# Editing a nanobody against an Acinetobacter DUF2237 protein

A valine on a surface loop marks the binding site of the target, a DUF2237 domain-containing protein from Acinetobacter. The starting nanobody gathers around this valine and also reaches the neighbouring helices. Every structure and outcome here is a computational prediction, and nothing has been measured.

Target sequence: MSYHPDPELNRLNVLGGALASCCFDPITGYYRDGFCHTGYADVGLHTVCAQMTSEFLSFSQRVGNDLTTPLPEVGFAGLQPGDFWCICVTRWVEAYQHQVAPPVKIHACHESVLQFVELETLMEYAV

Starting nanobody: DVQLVESGGGLVQPGGSLRLSCAASESISSVIILAWYRQGPGEQRELVAVIYLKILTRYADSVKGRFTISRDNAKNMVYLLMSNLRPEDTAVYYCNRFDYKPWGQGTQVTVSS

In silico complex, binder last:
């Protein structure tokens, strides 16, 4: 079941432009519409469009955020290095603190990420 | 692992107020998402209030305008100020980091005349 985004939340990226799509294959986003935007139901704030790396995926599995094991019952095939995915901002920050943060598609990261991460820091990981 | 211990529950009359506290065993300054949940008799645990690092807050519709979540990173404390309490607010209240499995014992709030 997909939710429509909350109309009161804007669609701006961290650079102030229109939020770009993150990925449609695999289709990502809290609402599974390919965009890293958010709404009141998205408590985790899936607002960072990150490119998966082997290091980030391994780290994520170790800290209880397994992004690699398929969950067929909900249509999640698991992620591979190179895939783009909308991840929780807290998980990106956690990885950053452990020096394994993945690159980000900067134009596809929602502006609310800036409440938690300095733009300069995020730009160091732009691809 | 950060352990979170809830306190401050009790028996209160409808319309009353109560402040719940949550003490963390280690620093919470880097914990981006902290939340209060509650579980009434025979019910599933539900999210009540969320606070994000930069004081952004969100609330369940049933408590909006009556409850206030706050955090004091220097004291490693999370608070839930509950006002205008109703019998349906009766529950065990839990404090936790978002998406973490270990739950504390919680603190019981009972609202009855």
């Amino acid at each position: 079941m997909s939710y429509h985004p909350d109309p009161e939340l804007n669609r701006l990226n961290v650079l102030g432009g229109a939020l770009a799509s993150c990925c449609f294959d695999p289709i990502t986003g809290y609402y599974r519409d390919g965009f890293c935007h958010t709404g009141y139901a998205d408590v985790g704030l899936h607002t960072v469009c990150a490119q998966m790396t082997s290091e980030f995926l391994s780290f994520s599995q170790r800290v209880g955020n397994d992004l690699t094991t398929p969950l067929p019952e909900v249509g999640f095939a698991g992620l591979q290095p190179g895939d783009f995915w909308c991840i929780c901002v807290t998980r990106w920050v956690e990885a950053y603190q452990h020096q394994v943060a993945p690159p980000v598609k900067i134009h596809a990261c929602h502006e609310s990420v800036l409440q938690f991460v300095e733009l300069e820091t995020l730009m160091e990981y732009a691809v | 692992d950060v352990q979170l211990v809830e306190s401050g529950g009790g028996l209160v009359q409808p319309g009353g107020s109560l402040r719940l506290s949550c003490a963390a065993s280690e620093s919470i300054s880097s914990v981006i998402i902290l939340a209060w949940y509650r579980q009434g008799p025979g019910e599933q645990r539900e999210l009540v209030a969320v606070i994000y690092l930069k004081i952004l807050t969100r609330y369940a519709d049933s408590v909006k305008g009556r409850f206030t979540i706050s955090r004091d990173n220097a004291k490693n404390m999370v608070y839930l100020l509950m006002s205008n309490l109703r019998p349906e607010d009766t529950a065990v209240y839990y404090c936790n980091r978002f998406d973490y499995k270990p739950w504390g014992q919680g603190t019981q709030v009972t609202v009855s005349s």

Numbering is sequential along each chain and follows no antibody scheme. All edits are in the binder, and the reference is the best design so far.

1. Isoleucine 55 in CDR2 and lysine 101 in CDR3 make no lasting target contact. Do isoleucine 55 to arginine and lysine 101 to glutamate reduce the binder's hold? Result: No, the predicted hold becomes firmer, and both edits enter the reference. Neither new residue touches the target steadily, but binder Asp99 gains a backbone hydrogen bond to target Arg91, and binder Tyr100 now meets target Arg91 and Glu94. The benefit seems indirect, perhaps through a shift in CDR3.

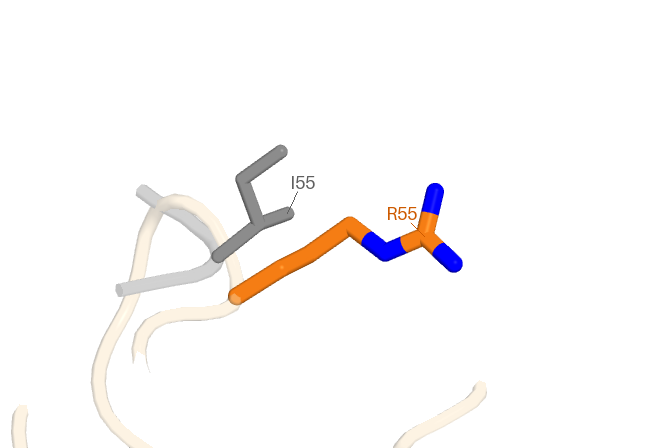
Isoleucine 55 to arginine, with the old side chain gray and the new one orange; target residues, blue in close-ups, are too distant to appear. Throughout, dashed lines are the polar contacts of just the one model drawn; the description keeps to bonds found in a majority of the models.

2. Isoleucine 33 touches target Gly44, tyrosine 52 hydrogen-bonds to the backbone of target Val43 and rests on target Leu45, and tyrosine 59 shares a backbone hydrogen bond with target Ser2. Is binding diminished by isoleucine 33 to glutamine, tyrosine 52 to leucine and tyrosine 59 to isoleucine? Result: Yes, predicted binding is greatly diminished. No reliable pose emerges. Leucine cannot make tyrosine 52's hydrogen bond, which is one possible cause.

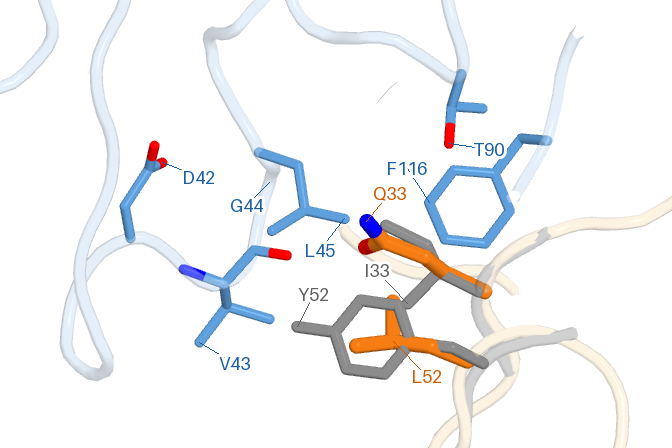
Tyrosine 52 to leucine and isoleucine 33 to glutamine, overlaid on the reference pose near target Val43, Gly44 and Leu45.

3. Isoleucine 32 in CDR1 lies against target Val89, Val93 and Phe116. True or false: with isoleucine 32 to leucine, the binder falls behind the reference? Result: True, it is predicted to bind far less well. Its placement becomes uncertain. The two residues are similarly sized and hydrophobic, so this helical patch probably prefers isoleucine's branching.

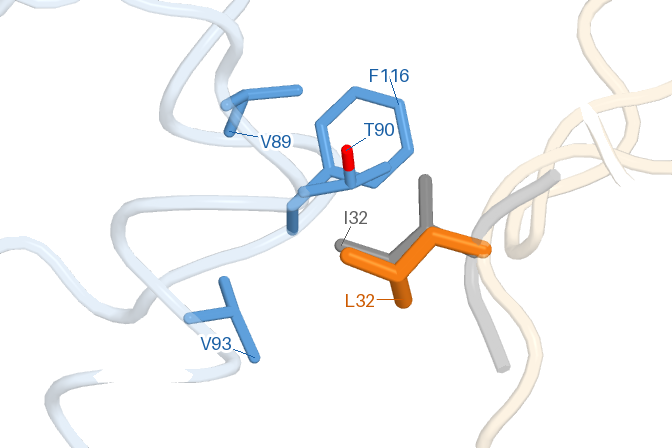
Isoleucine 32 to leucine beside target Val89, Thr90, Val93 and Phe116.

4. Arginine 58 in CDR2 leans on target Tyr40 and hydrogen-bonds to the target backbone at Gly39 and Tyr40. Does arginine 58 to lysine improve complementarity? Result: Yes, predicted binding improves, and the edit is kept. Lysine preserves those contacts and adds a hydrogen bond to the backbone of target Asp42. Its compact charged tip may sit better among the loop's carbonyl oxygens.

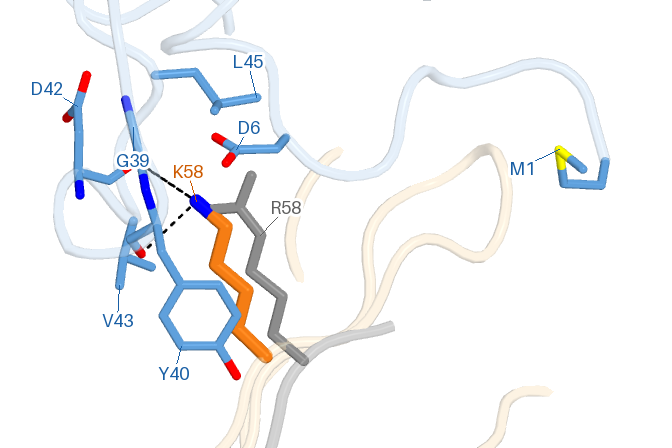
Arginine 58 to lysine beside target Gly39, Tyr40 and Asp42.

5. Tyrosine 100 in CDR3 touches target Arg91 and hydrogen-bonds to target Glu94. Does tyrosine 100 to arginine loosen the hold? Result: No, the modelled hold is about the same, and the reference stays. Arginine forms a salt bridge with target Glu94 but brings positive charge near target Arg91, so attraction and repulsion may cancel.

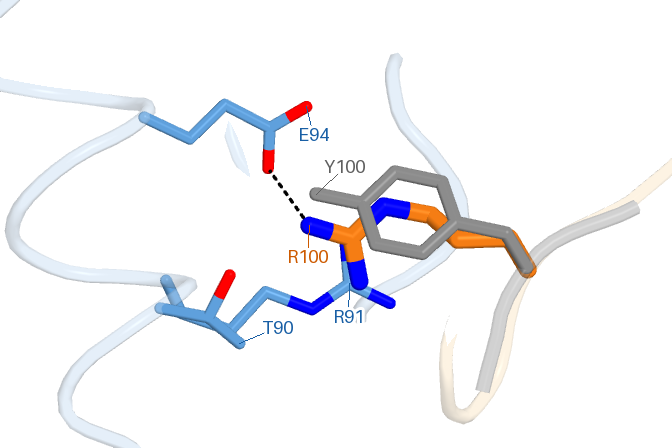
Tyrosine 100 to arginine beside target Thr90, Arg91 and Glu94.

6. Serine 29 in CDR1 has no steady partner on the target. Is binding diminished in the serine 29 to alanine variant? Result: No, predicted binding is essentially unchanged, and the edit is left behind. Binder Tyr100 gains a contact with target Thr90, but alanine itself stays clear of the target, which probably explains the tolerance.

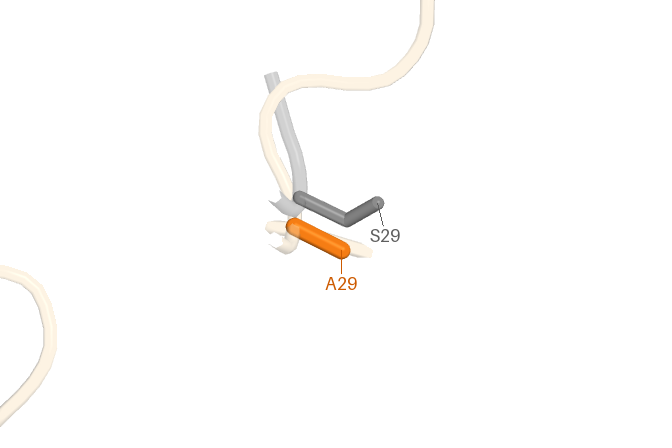
Serine 29 to alanine, with no target residue near enough to draw.

7. Leucine 53 in CDR2 rests against target Phe116. True or false: leucine 53 to phenylalanine weakens binding? Result: True, the variant is expected to bind less well. The new ring still meets target Phe116, but binder Lys58 loses its hydrogen bond to target Asp42. The added bulk may displace CDR2.

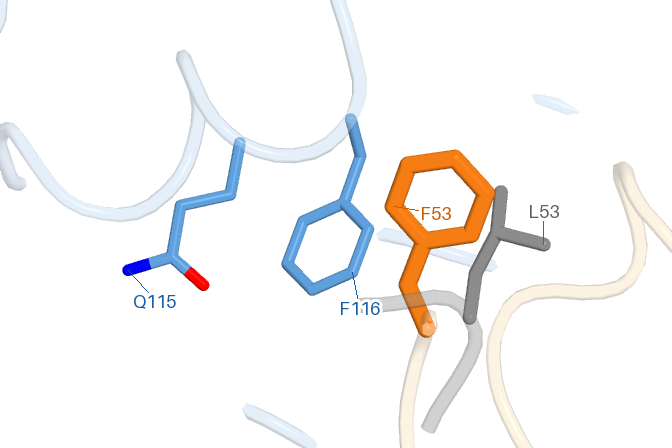
Leucine 53 to phenylalanine beside target Gln115 and Phe116.

8. Tyrosine 52 contacts target Val43 and Leu45, while tyrosine 100 contacts target Arg91 and Glu94. Do tyrosine 52 to alanine and tyrosine 100 to lysine improve the fit? Result: No, computed binding worsens sharply. The pose is too uncertain to read. Since position 100 tolerates a positive charge in trial 5, removing the ring and hydroxyl at 52 is the likelier cause.

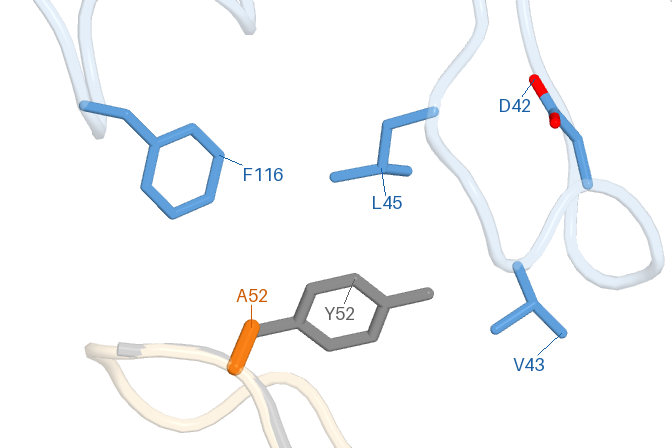
Tyrosine 52 to alanine, overlaid on the reference pose near target Val43, Leu45 and Phe116.

9. Leucine 53 touches target Phe116, and lysine 58 bonds to the target backbone at Gly39, Tyr40 and Asp42. Do leucine 53 to isoleucine and lysine 58 to asparagine reduce the hold? Result: Yes, the predicted hold is much reduced. No dependable complex emerges. Asparagine, short and neutral, may miss the loop's carbonyls, though the new branching at 53 could also matter.

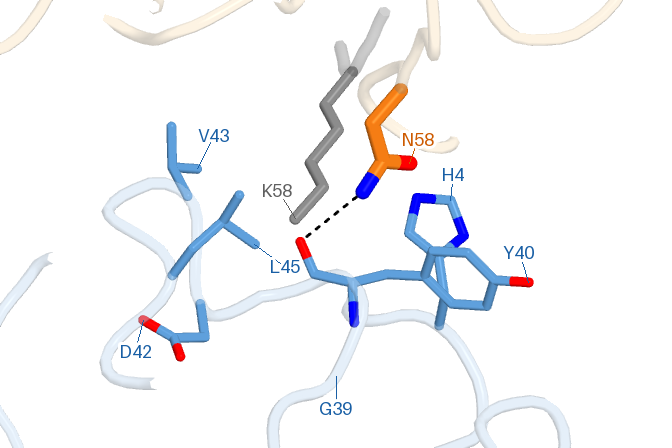
Lysine 58 to asparagine beside target Gly39, Tyr40 and Asp42.

10. Isoleucine 33, tyrosine 52 and phenylalanine 98 together cover the target loop from Val43 to Leu45. Is binding diminished by isoleucine 33 to arginine, tyrosine 52 to leucine and phenylalanine 98 to leucine? Result: Yes, modelled binding is severely diminished. The binder cannot be placed with confidence. Removing aromatic rings while adding a bulky charge plausibly spoils the fit around this loop.

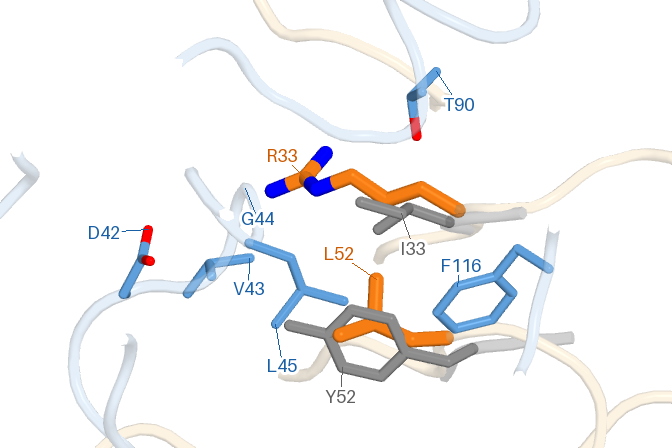
Tyrosine 52 to leucine and isoleucine 33 to arginine, overlaid on the reference pose near target Val43, Gly44 and Leu45.

11. Tyrosine 52 bonds to target Val43, threonine 57 grazes target Tyr40, and the backbone of tyrosine 59 bonds to that same Tyr40. True or false: tyrosine 52 to phenylalanine, threonine 57 to tyrosine and tyrosine 59 to tryptophan make a weaker binder? Result: True, it is predicted to be far weaker. Its pose is unresolved. The missing hydroxyl at 52 may be responsible, or the larger side chains may crowd CDR2.

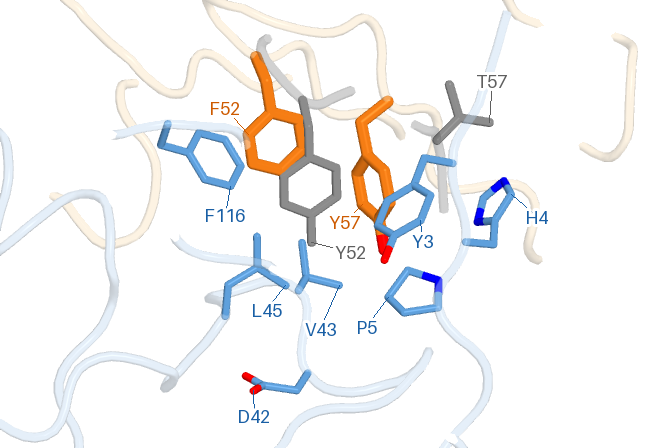
Tyrosine 52 to phenylalanine and threonine 57 to tyrosine, with target Tyr3, His4, Val43 and Leu45.

12. Isoleucine 33 touches target Gly44, aspartate 99 forms a salt bridge with target Arg91, and tyrosine 100 meets target Arg91 and Glu94. Do isoleucine 33 to methionine, aspartate 99 to asparagine and tyrosine 100 to arginine improve complementarity? Result: Yes, predicted binding improves, and all three edits join the reference. Methionine spans target Val43, Gly44 and Thr90. Asparagine gives up the salt bridge but keeps a backbone hydrogen bond to target Arg91, while arginine touches target Val63 and pairs with target Glu94. Arginine alone makes little difference in trial 5, so the gain may come from methionine's flexible reach, the change at 99 or the combination.

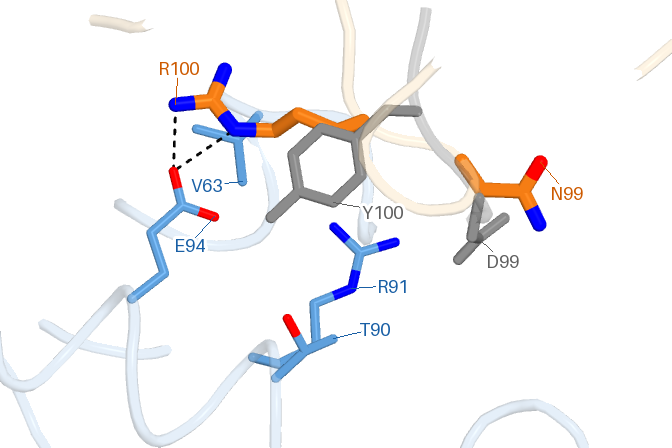
Tyrosine 100 to arginine and aspartate 99 to asparagine beside target Val63, Arg91 and Glu94.

13. Valine 50 touches target Val43, leucine 53 touches target Phe116, and glutamate 101 now lies against target Gly64, sharing a backbone hydrogen bond with target Val63. Do valine 50 to isoleucine, leucine 53 to glycine and glutamate 101 to lysine loosen the hold? Result: Yes, the computed hold is far looser. No trustworthy pose remains. Crowding at 50, lost packing at 53 and reversed charge at 101 are all possible causes.

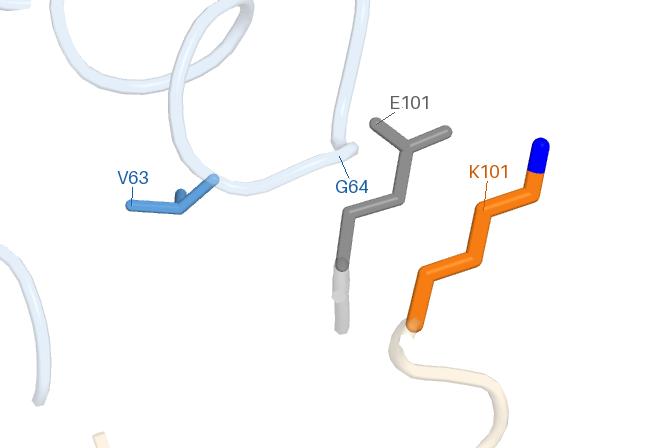
Glutamate 101 to lysine beside target Val63 and Gly64.

14. Tyrosine 52 bonds to target Val43, lysine 58 to target Tyr40 and Asp42, and glutamate 101 to target Val63. Is binding diminished by tyrosine 52 to serine, lysine 58 to arginine and glutamate 101 to aspartate? Result: Yes, predicted binding drops steeply. The new contacts cannot be assigned. Serine has a hydroxyl but probably lacks the reach to replace tyrosine, and the other edits may add to the loss.

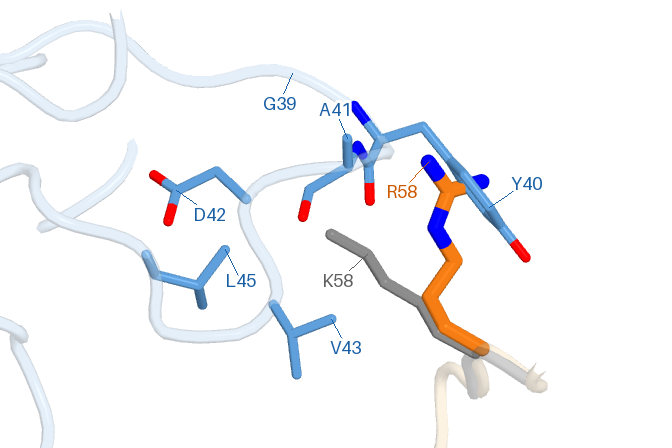
Lysine 58 to arginine, overlaid on the reference pose near target Gly39, Tyr40 and Asp42.

15. Methionine 33 covers target Val43, Gly44 and Thr90, tyrosine 52 holds target Val43 and Leu45, and arginine 97 brushes target Glu94 and Gln97. True or false: with methionine 33 to asparagine, tyrosine 52 to leucine and arginine 97 to asparagine, the binder trails the reference? Result: True, it is expected to bind much less well. It finds no convincing position, possibly because the shorter side chains at 33 and 52 leave the target loop poorly covered.

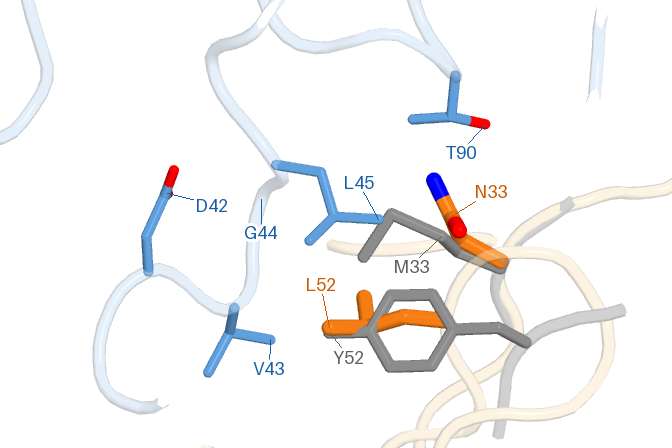
Tyrosine 52 to leucine and methionine 33 to asparagine, overlaid on the reference pose near target Val43, Gly44, Leu45 and Thr90.

16. Serine 30 skims target Gln97, isoleucine 32 nestles against target Val89, Thr90, Val93 and Phe116, and the backbone of asparagine 99 bonds to target Arg91. Do serine 30 to tyrosine, isoleucine 32 to leucine and asparagine 99 to valine improve the fit? Result: No, modelled binding is far worse. The pose is unreliable. Leucine 32 alone has a similar effect in trial 3, making it the leading suspect.

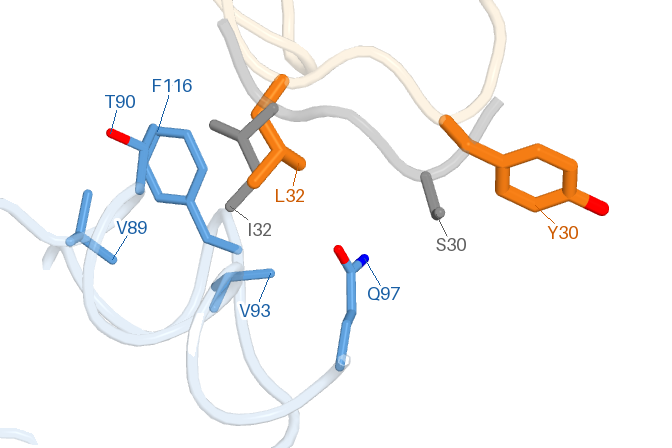
Isoleucine 32 to leucine and serine 30 to tyrosine beside target Val89, Val93, Gln97 and Phe116.

17. Methionine 33 meets target Val43, Gly44 and Thr90, lysine 58 bonds to target Tyr40 and Asp42, and arginine 100 pairs with target Glu94. Do methionine 33 to isoleucine, lysine 58 to arginine and arginine 100 to tyrosine reduce the hold? Result: Yes, the predicted hold is greatly reduced. Isoleucine misses target Val43, tyrosine replaces the salt bridge with a hydrogen bond, and binder Phe98 loses its backbone bond to target Arg91. Arginine 58 keeps the loop contacts and even adds target Gly39. With neutral asparagine still at 99, neither 99 nor 100 supplies a salt bridge, which may explain why these earlier residues now fare so poorly.

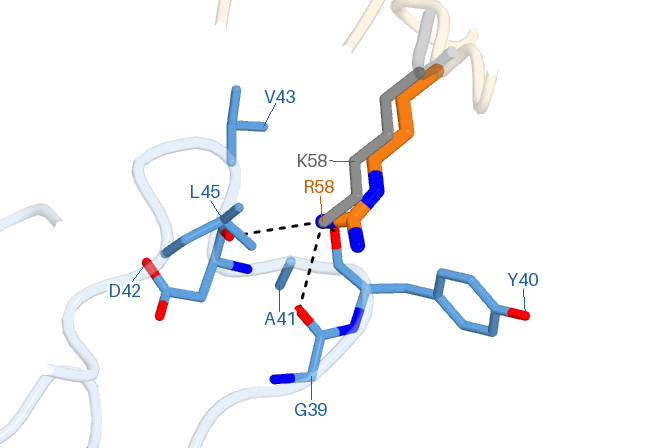
Lysine 58 to arginine beside target Gly39, Tyr40 and Asp42.

The best design comes from trial 12. Its predicted binding is far better than the start's, although confidence in the modelled interface is only moderate. It carries isoleucine 33 to methionine, isoleucine 55 to arginine, arginine 58 to lysine, aspartate 99 to asparagine, tyrosine 100 to arginine and lysine 101 to glutamate.

Final nanobody: DVQLVESGGGLVQPGGSLRLSCAASESISSVIMLAWYRQGPGEQRELVAVIYLKRLTKYADSVKGRFTISRDNAKNMVYLLMSNLRPEDTAVYYCNRFNREPWGQGTQVTVSS

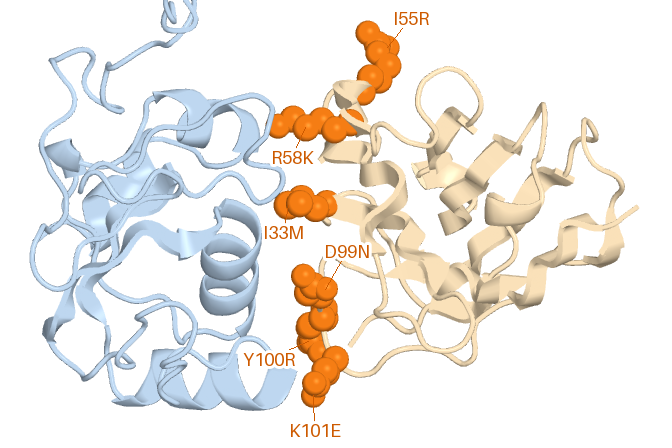
The final complex, with the target pale blue, the binder pale orange and side chains that differ from the start as orange spheres.

The predictions favor a binder that surrounds target Val43 with hydrophobic side chains, here Met33, Leu47, Val50 and Phe98, and hydrogen-bonds to that loop's backbone through binder Tyr52 and Lys58. Around target Phe116, they favor closely fitted aliphatic residues, binder Ile32 and Leu53. In CDR3, the favored arrangement pairs binder Arg100 with target Glu94, alongside backbone hydrogen bonds from binder Phe98 and Asn99 to target Arg91 and from binder Glu101 to target Val63.

The predictions argue against leucine at binder position 32 and phenylalanine at 53, and prefer lysine to arginine at 58, each tested alone. They also favor keeping binder Tyr52: every variant that replaces it is predicted to bind far worse, though always in company with other edits.